Interviewer: The landmark of this site is a serine, the one that carries the phosphopantetheine arm in acyl carrier proteins. Our target is such a protein from Gammaproteobacteria, with this sequence: MSTDTAMSASTSTGTSTDTPVSREAIFAQVRKILVELFEIDAGDIHPEARLYEDLDIDSIDAVDLVVELKQFTGRRVNPEDFKSVRSINDVVTAVERLMQR

The starting minibinder, 69 residues long, is: SLFRMKRRRVMARILAALRAAGGRSLEEVFEENVDRILDRELRSEEMKRRIRRILYEEREFFYMYARAQ

Modelled complex:
Amino acid sequence: MSTDTAMSASTSTGTSTDTPVSREAIFAQVRKILVELFEIDAGDIHPEARLYEDLDIDSIDAVDLVVELKQFTGRRVNPEDFKSVRSINDVVTAVERLMQR
Amino acid sequence: SLFRMKRRRVMARILAALRAAGGRSLEEVFEENVDRILDRELRSEEMKRRIRRILYEEREFFYMYARAQ
Repeated sequence: MSTDTAMSASTSTGTSTDTPVSREAIFAQVRKILVELFEIDAGDIHPEARLYEDLDIDSIDAVDLVVELKQFTGRRVNPEDFKSVRSINDVVTAVERLMQR
Repeated sequence: SLFRMKRRRVMARILAALRAAGGRSLEEVFEENVDRILDRELRSEEMKRRIRRILYEEREFFYMYARAQ
């Protein structure tokens, strides 16, 4: 029996109860929120897309996004956590940092 | 959706009120306007309660965005 059957434990998925959320999973959730709540074309959502300039997300939309991210992460989100966020990648990084605390 | 559209409209009016605060405390202006705006924009008491909770939970974001103006 070769081995590693147990494991495709390579990086394919996380362990069952351990739920470090990968950057890819965070990106997928952010993309889902943007498509479903803001009706942004999925094709326009990529890591370098700027929230305001490229996706037309203003301050009010940003509050809506924060509300949804709180639901997704289960964590409190403070304005300081998002003060310098300008791109999708910045959102993903901010969420990643929230989940590491 | 209709809920998001109404929520966004309420939030826009809250932010506008905060930006018009002048020298008054943003917290004071927020407290004076939340229920008035909810009552003007919404009829459903359930929807008012849901949106009111969000507004209070996220009020520091509104203060930050009002100051950035």

How does it meet the target?

Designer: Its first and third helices lie against a surface that includes that serine, the target's Ser59. All structures and binding effects here are computed predictions, not experimental findings.

Interviewer: Should Arg8 to Leu in the binder count as a gain of binding?

Designer: No, it is predicted to lose binding. Arg8 forms salt bridges with the target's Asp58 and Asp61 and rests against Ile60. Leucine cannot pair with those acids, which may be why this design has no reliable placement.

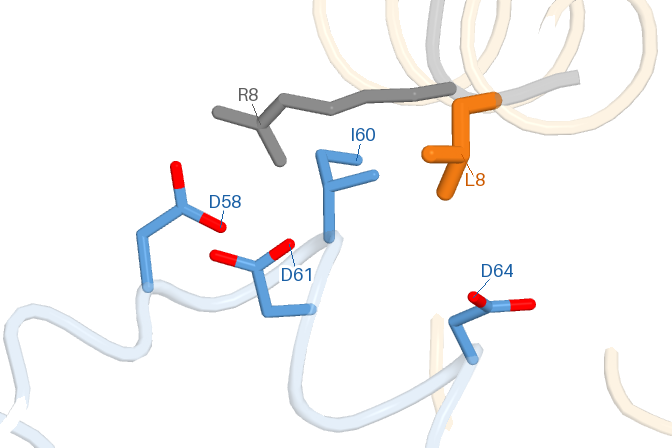
Arg8 to Leu near the target's Asp58, Ile60 and Asp61, with the old side chain gray, the new one orange and target residues blue. Throughout, dashed lines are the polar contacts of just the one model drawn; the text goes by what most predictions agree on, which may be fewer bonds.

Interviewer: I'm worried Tyr65 to Trp might wreck binding. Should I be?

Designer: Yes, binding is predicted to worsen. Tyr65 lies against the target's Ser59, Ala62 and Val63, and with tryptophan the docking becomes uncertain. The larger ring may fit poorly against these small residues.

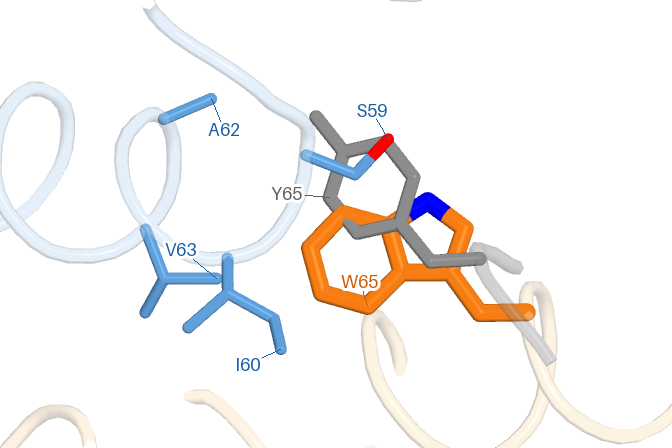
Tyr65 to Trp beside the target's Ser59, Ala62 and Val63.

Interviewer: Imagine changing only Met11 to Arg. How would affinity compare?

Designer: Predicted affinity is far lower. Met11 covers the target's Ile60 and Val63, and the arginine design finds no convincing fit. Pressing a charge against that hydrophobic patch is probably costly, even on an acidic target.

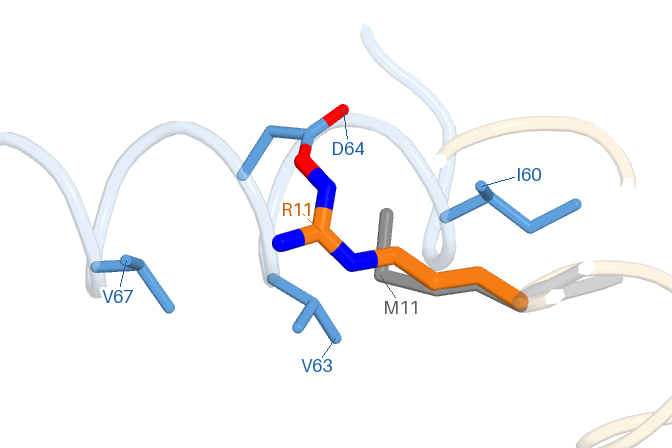
Met11 to Arg near the target's Ile60, Val63 and Asp64.

Interviewer: Is Tyr65 to Leu a gain?

Designer: No, predicted binding is neutral. Leucine keeps the target's Ser59 but gives up Ala62 and Val63. Elsewhere, the binder's Arg7 gains a salt bridge to the target's Glu68, and the binder's Glu58 leaves Val63. These shifts may offset each other. The starting design remains the current lead.

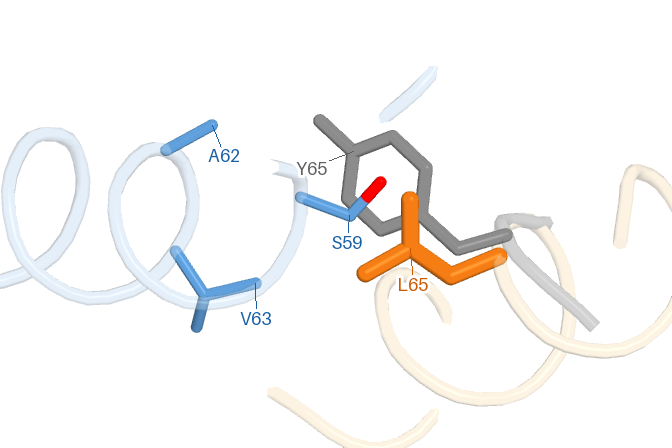
Tyr65 to Leu beside the target's Ser59, Ala62 and Val63.

Interviewer: Should I worry about Arg7 to Ile?

Designer: Yes, predicted binding weakens. Arg7 pairs with the target's Asp64, and with isoleucine the binder has no dependable position. Either the lost charge or the branched shape could be responsible.

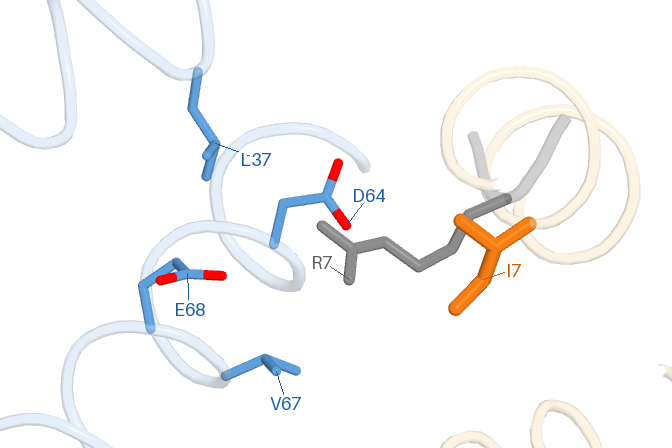
Arg7 to Ile near the target's Asp64, Val67 and Glu68.

Interviewer: How would a version with only Phe61 to Lys compare?

Designer: Its modelled affinity is much lower. Phe61 nestles among the target's Val66, Val77, Asn78 and Pro79, where a helix meets a loop. Lysine leaves the complex poorly defined, presumably because a flexible, charged chain cannot replace a ring in that mostly nonpolar spot.

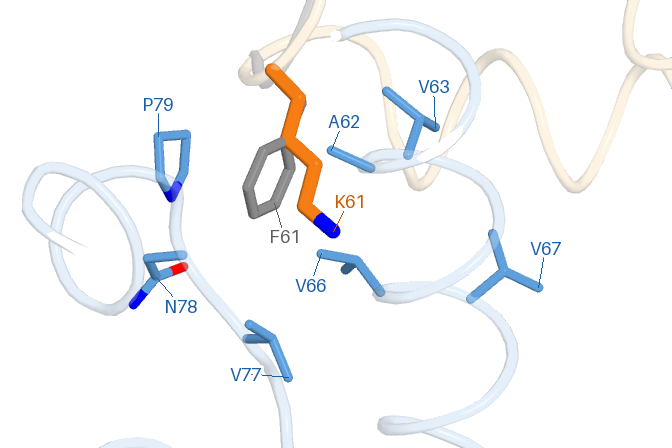
Phe61 to Lys, laid onto the earlier design's pose, near the target's Val66, Val77, Asn78 and Pro79.

Interviewer: Does Tyr65 to Thr gain binding?

Designer: No, the prediction is a loss, with no trustworthy arrangement of the pair. Threonine is probably too short to cover the target's Ser59, Ala62 and Val63 as tyrosine does, and its branching suits a helix poorly.

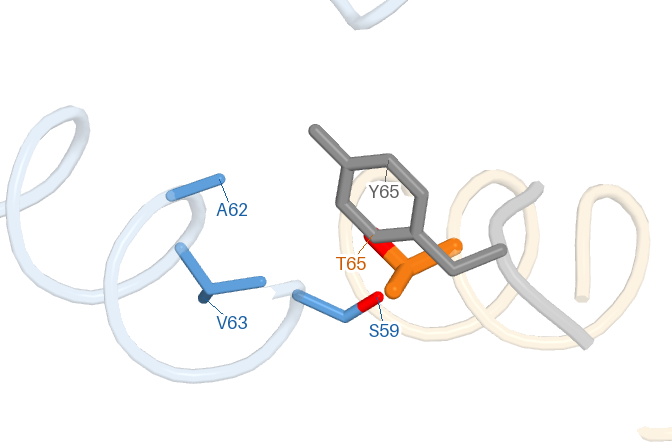
Tyr65 to Thr beside the target's Ser59, Ala62 and Val63.

Interviewer: Could Tyr65 to His do damage?

Designer: Yes, binding is expected to worsen, and the placement is uncertain. Histidine keeps a ring, but a smaller, more polar one, which may be a poor partner for the target's Ala62 and Val63.

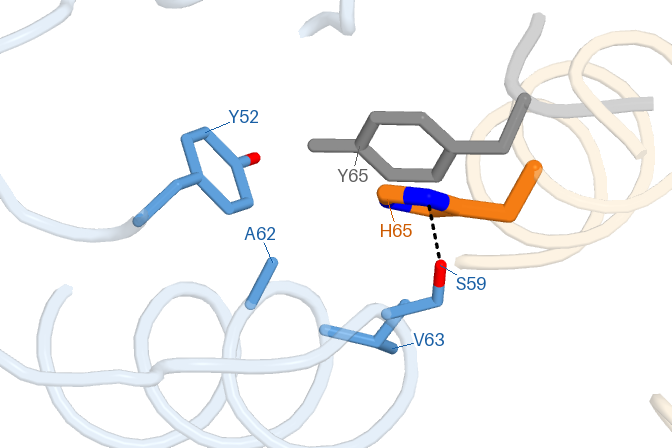
Tyr65 to His near the target's Tyr52, Ser59, Ala62 and Val63.

Interviewer: Picture Arg8 to Ser alone. Where does affinity land?

Designer: Below the current lead's, in the prediction. Serine hydrogen-bonds to the target's Asp64, and the binder's Arg7 picks up the target's Glu68. That apparently cannot repay the lost salt bridges to Asp58 and Asp61 and the lost contact with Ile60.

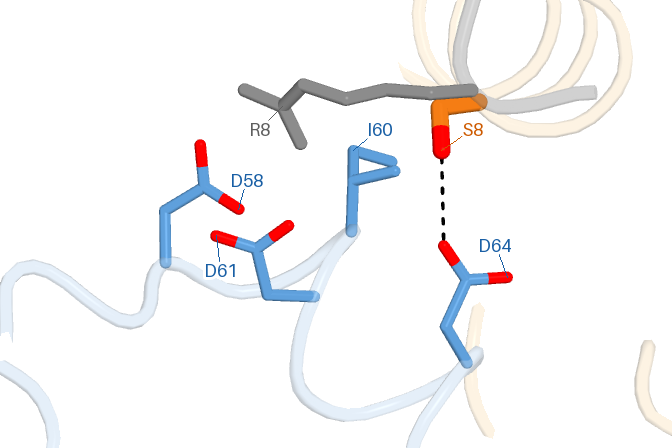
Arg8 to Ser near the target's Asp58, Ile60, Asp61 and Asp64.

Interviewer: Would you call Glu58 to Tyr a gain?

Designer: Yes, it is predicted to gain binding, and this design becomes the current lead. Glu58 touches the target's Val63 and Val67 and forms a salt bridge with Lys70. Tyrosine gives up that bridge and lies across Val66 and Val67. Covering the valines with a ring seems worth more than the ion pair.

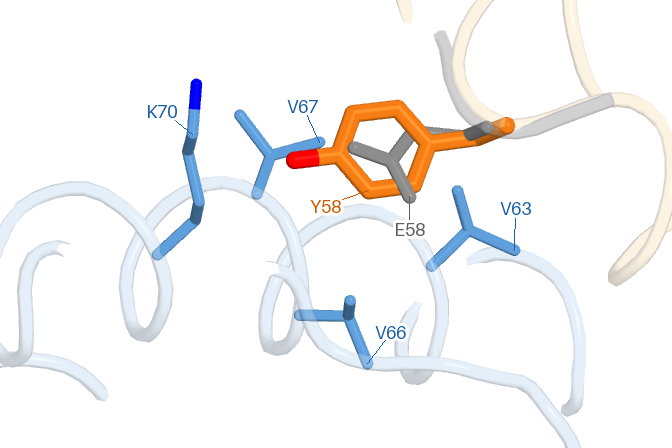
Glu58 to Tyr near the target's Val63, Val66, Val67 and Lys70.

Interviewer: With Tyr58 in place, is Tyr65 to Ala a concern?

Designer: Yes, predicted binding drops. Alanine only grazes the target's Ser59 and leaves Ala62 and Val63. The binder's Arg19 gains a hydrogen bond to Ser59, while its Tyr58 and Phe61 reach the target's Lys70 and Val63 respectively, but these additions evidently don't replace the ring.

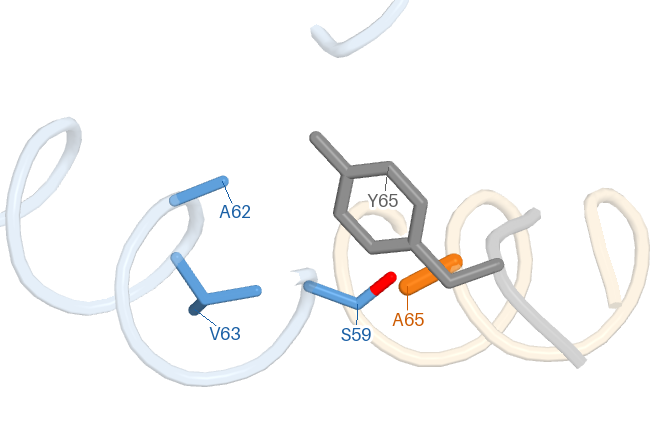
Tyr65 to Ala beside the target's Ser59, Ala62 and Val63.

Interviewer: Imagine Arg8 to Val together with Phe62 to Trp. How does that compare?

Designer: Predicted affinity is far lower, and no credible complex emerges. Valine cannot make Arg8's salt bridges to the target's Asp58 and Asp61, and tryptophan adds bulk where Phe62 meets the target's Val63. The other Arg8 substitutions make the first a suspect, but the blame cannot be divided.

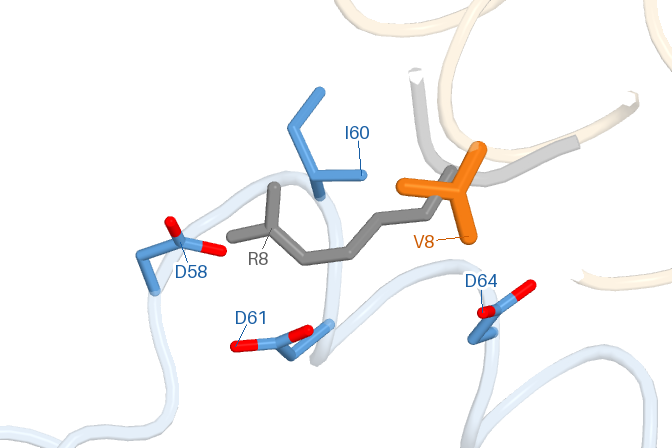
Arg8 to Val near the target's Asp58, Ile60, Asp61 and Asp64.

Interviewer: Does Phe61 to Tyr qualify as a gain?

Designer: Yes, a large predicted gain, making this the current lead. The ring keeps the target's Val66, Val77, Asn78 and Pro79 and adds Val63 and Phe82. Tyr61 also hydrogen-bonds to the backbone of Val77 and Asn78, while the binder's Tyr58 reaches the target's Arg76. Loops often leave backbone groups free, so the added hydroxyl plausibly anchors the ring without sacrificing its nonpolar contacts.

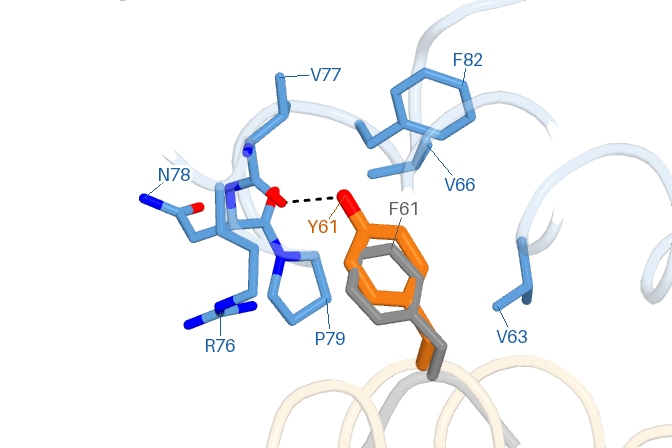
Phe61 to Tyr among the target's Val66, Val77, Asn78, Pro79 and Phe82.

Interviewer: Should Met5 to Arg make me nervous?

Designer: No, it seems to leave predicted binding alone. Neither side chain holds a lasting contact with the target. The binder's neighboring Arg4 gains contact with the target's Asp64, to no clear benefit, so Met5 stays.

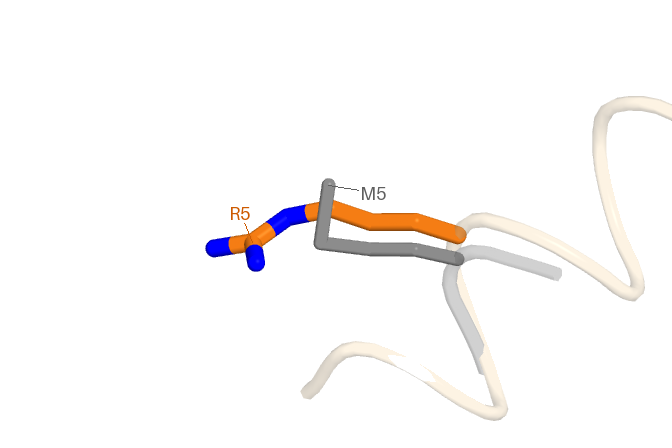
Met5 to Arg, with no target residue close enough to be drawn.

Interviewer: Suppose the only difference is Ile54 to Leu. What happens to affinity?

Designer: It is predicted to be comparable. Isoleucine just brushes the target's Val67, and leucine sits more fully against it. That peripheral contact appears to add little, and the current lead keeps Ile54.

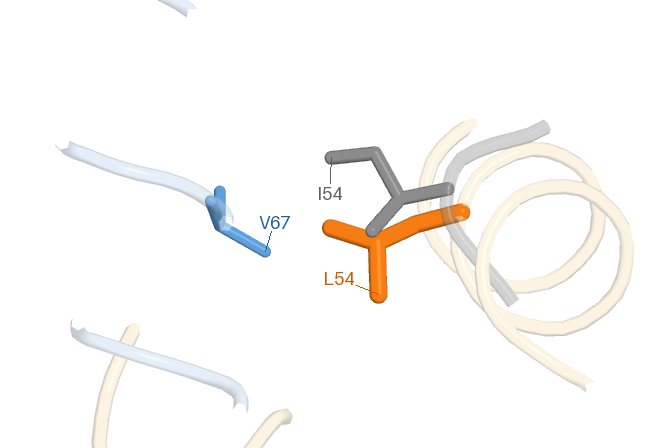
Ile54 to Leu beside the target's Val67.

Interviewer: Is there binding to gain from Tyr65 to Arg?

Designer: No, the predicted loss is large, and the binder has no settled position. Tyrosine's partners on the target, Ser59, Ala62 and Val63, are all uncharged, so arginine likely brings a charge that nothing there compensates.

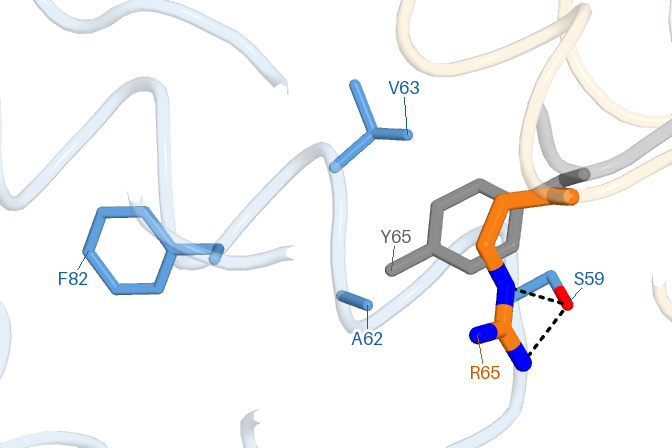
Tyr65 to Arg near the target's Ser59, Ala62, Val63 and Phe82.

Interviewer: Might Arg7 to Met with Arg13 to Lys spoil binding?

Designer: No, the pair is predicted to enhance it, and both enter the current lead. Beforehand, Arg7 bridges to the target's Asp64 and Glu68 and touches Val67, whereas methionine only skims Asp64. Position 13 has no persistent target contact either way. The binder's Arg8 now leans against the target's Asp64 and pairs with it, releasing Asp58. That rearrangement may help, but the contacts don't clearly explain the gain, and neither substitution can take sole credit.

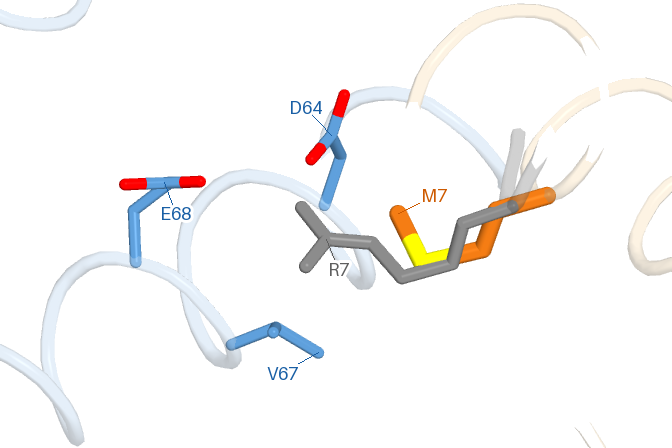
Arg7 to Met near the target's Asp64, Val67 and Glu68.

Interviewer: How would Phe3 to Tyr plus Tyr63 to Phe compare?

Designer: Modelled affinity is lower, so neither is kept. Neither binder position holds onto the target before or after, and the contacts offer no explanation.

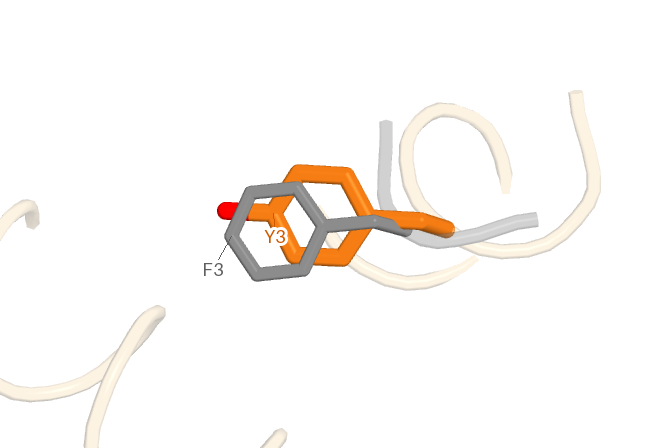
Phe3 to Tyr, with no target residue close enough to be drawn.

Interviewer: Which design comes out best overall?

Designer: The one combining Arg7 to Met, Arg13 to Lys, Glu58 to Tyr and Phe61 to Tyr. It is predicted to bind far better than the start, with a confidently modelled interface. Its sequence is: SLFRMKMRRVMAKILAALRAAGGRSLEEVFEENVDRILDRELRSEEMKRRIRRILYEYREYFYMYARAQ

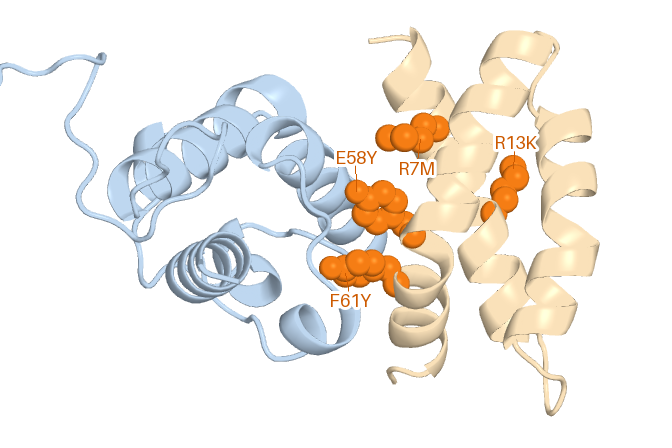
The final complex, with the target pale blue, the binder pale orange and the side chains that differ from the start as orange spheres.

Interviewer: So what does this target want from a binder?

Designer: The predictions favor charge matched to its acids and rings over its nonpolar surface. On the binder's first helix, they favor arginine at position 8, which ends up pairing with the target's Asp61 and Asp64. The binder's Arg4 bridges to Asp64 and Glu68, while its Met11 and Leu15 give the target's Ile60 hydrophobic cover.

On the third helix, they favor tyrosine at 61, reaching the backbone of the target's loop, and tyrosine at 58, over the target's Val66 and Val67. The binder's Phe62 meets the target's Val63. Position 65, beside the target's Ser59, favors tyrosine and tolerates leucine, but fares worse with the shorter, bulkier or more polar alternatives tried.

The things to avoid are positive charge at binder positions 11, 61 and 65, and removing Arg8. Other salt bridges are negotiable: those of the binder's Glu58 and Arg7 both disappear in designs predicted to bind better, although isoleucine at 7 is disfavored.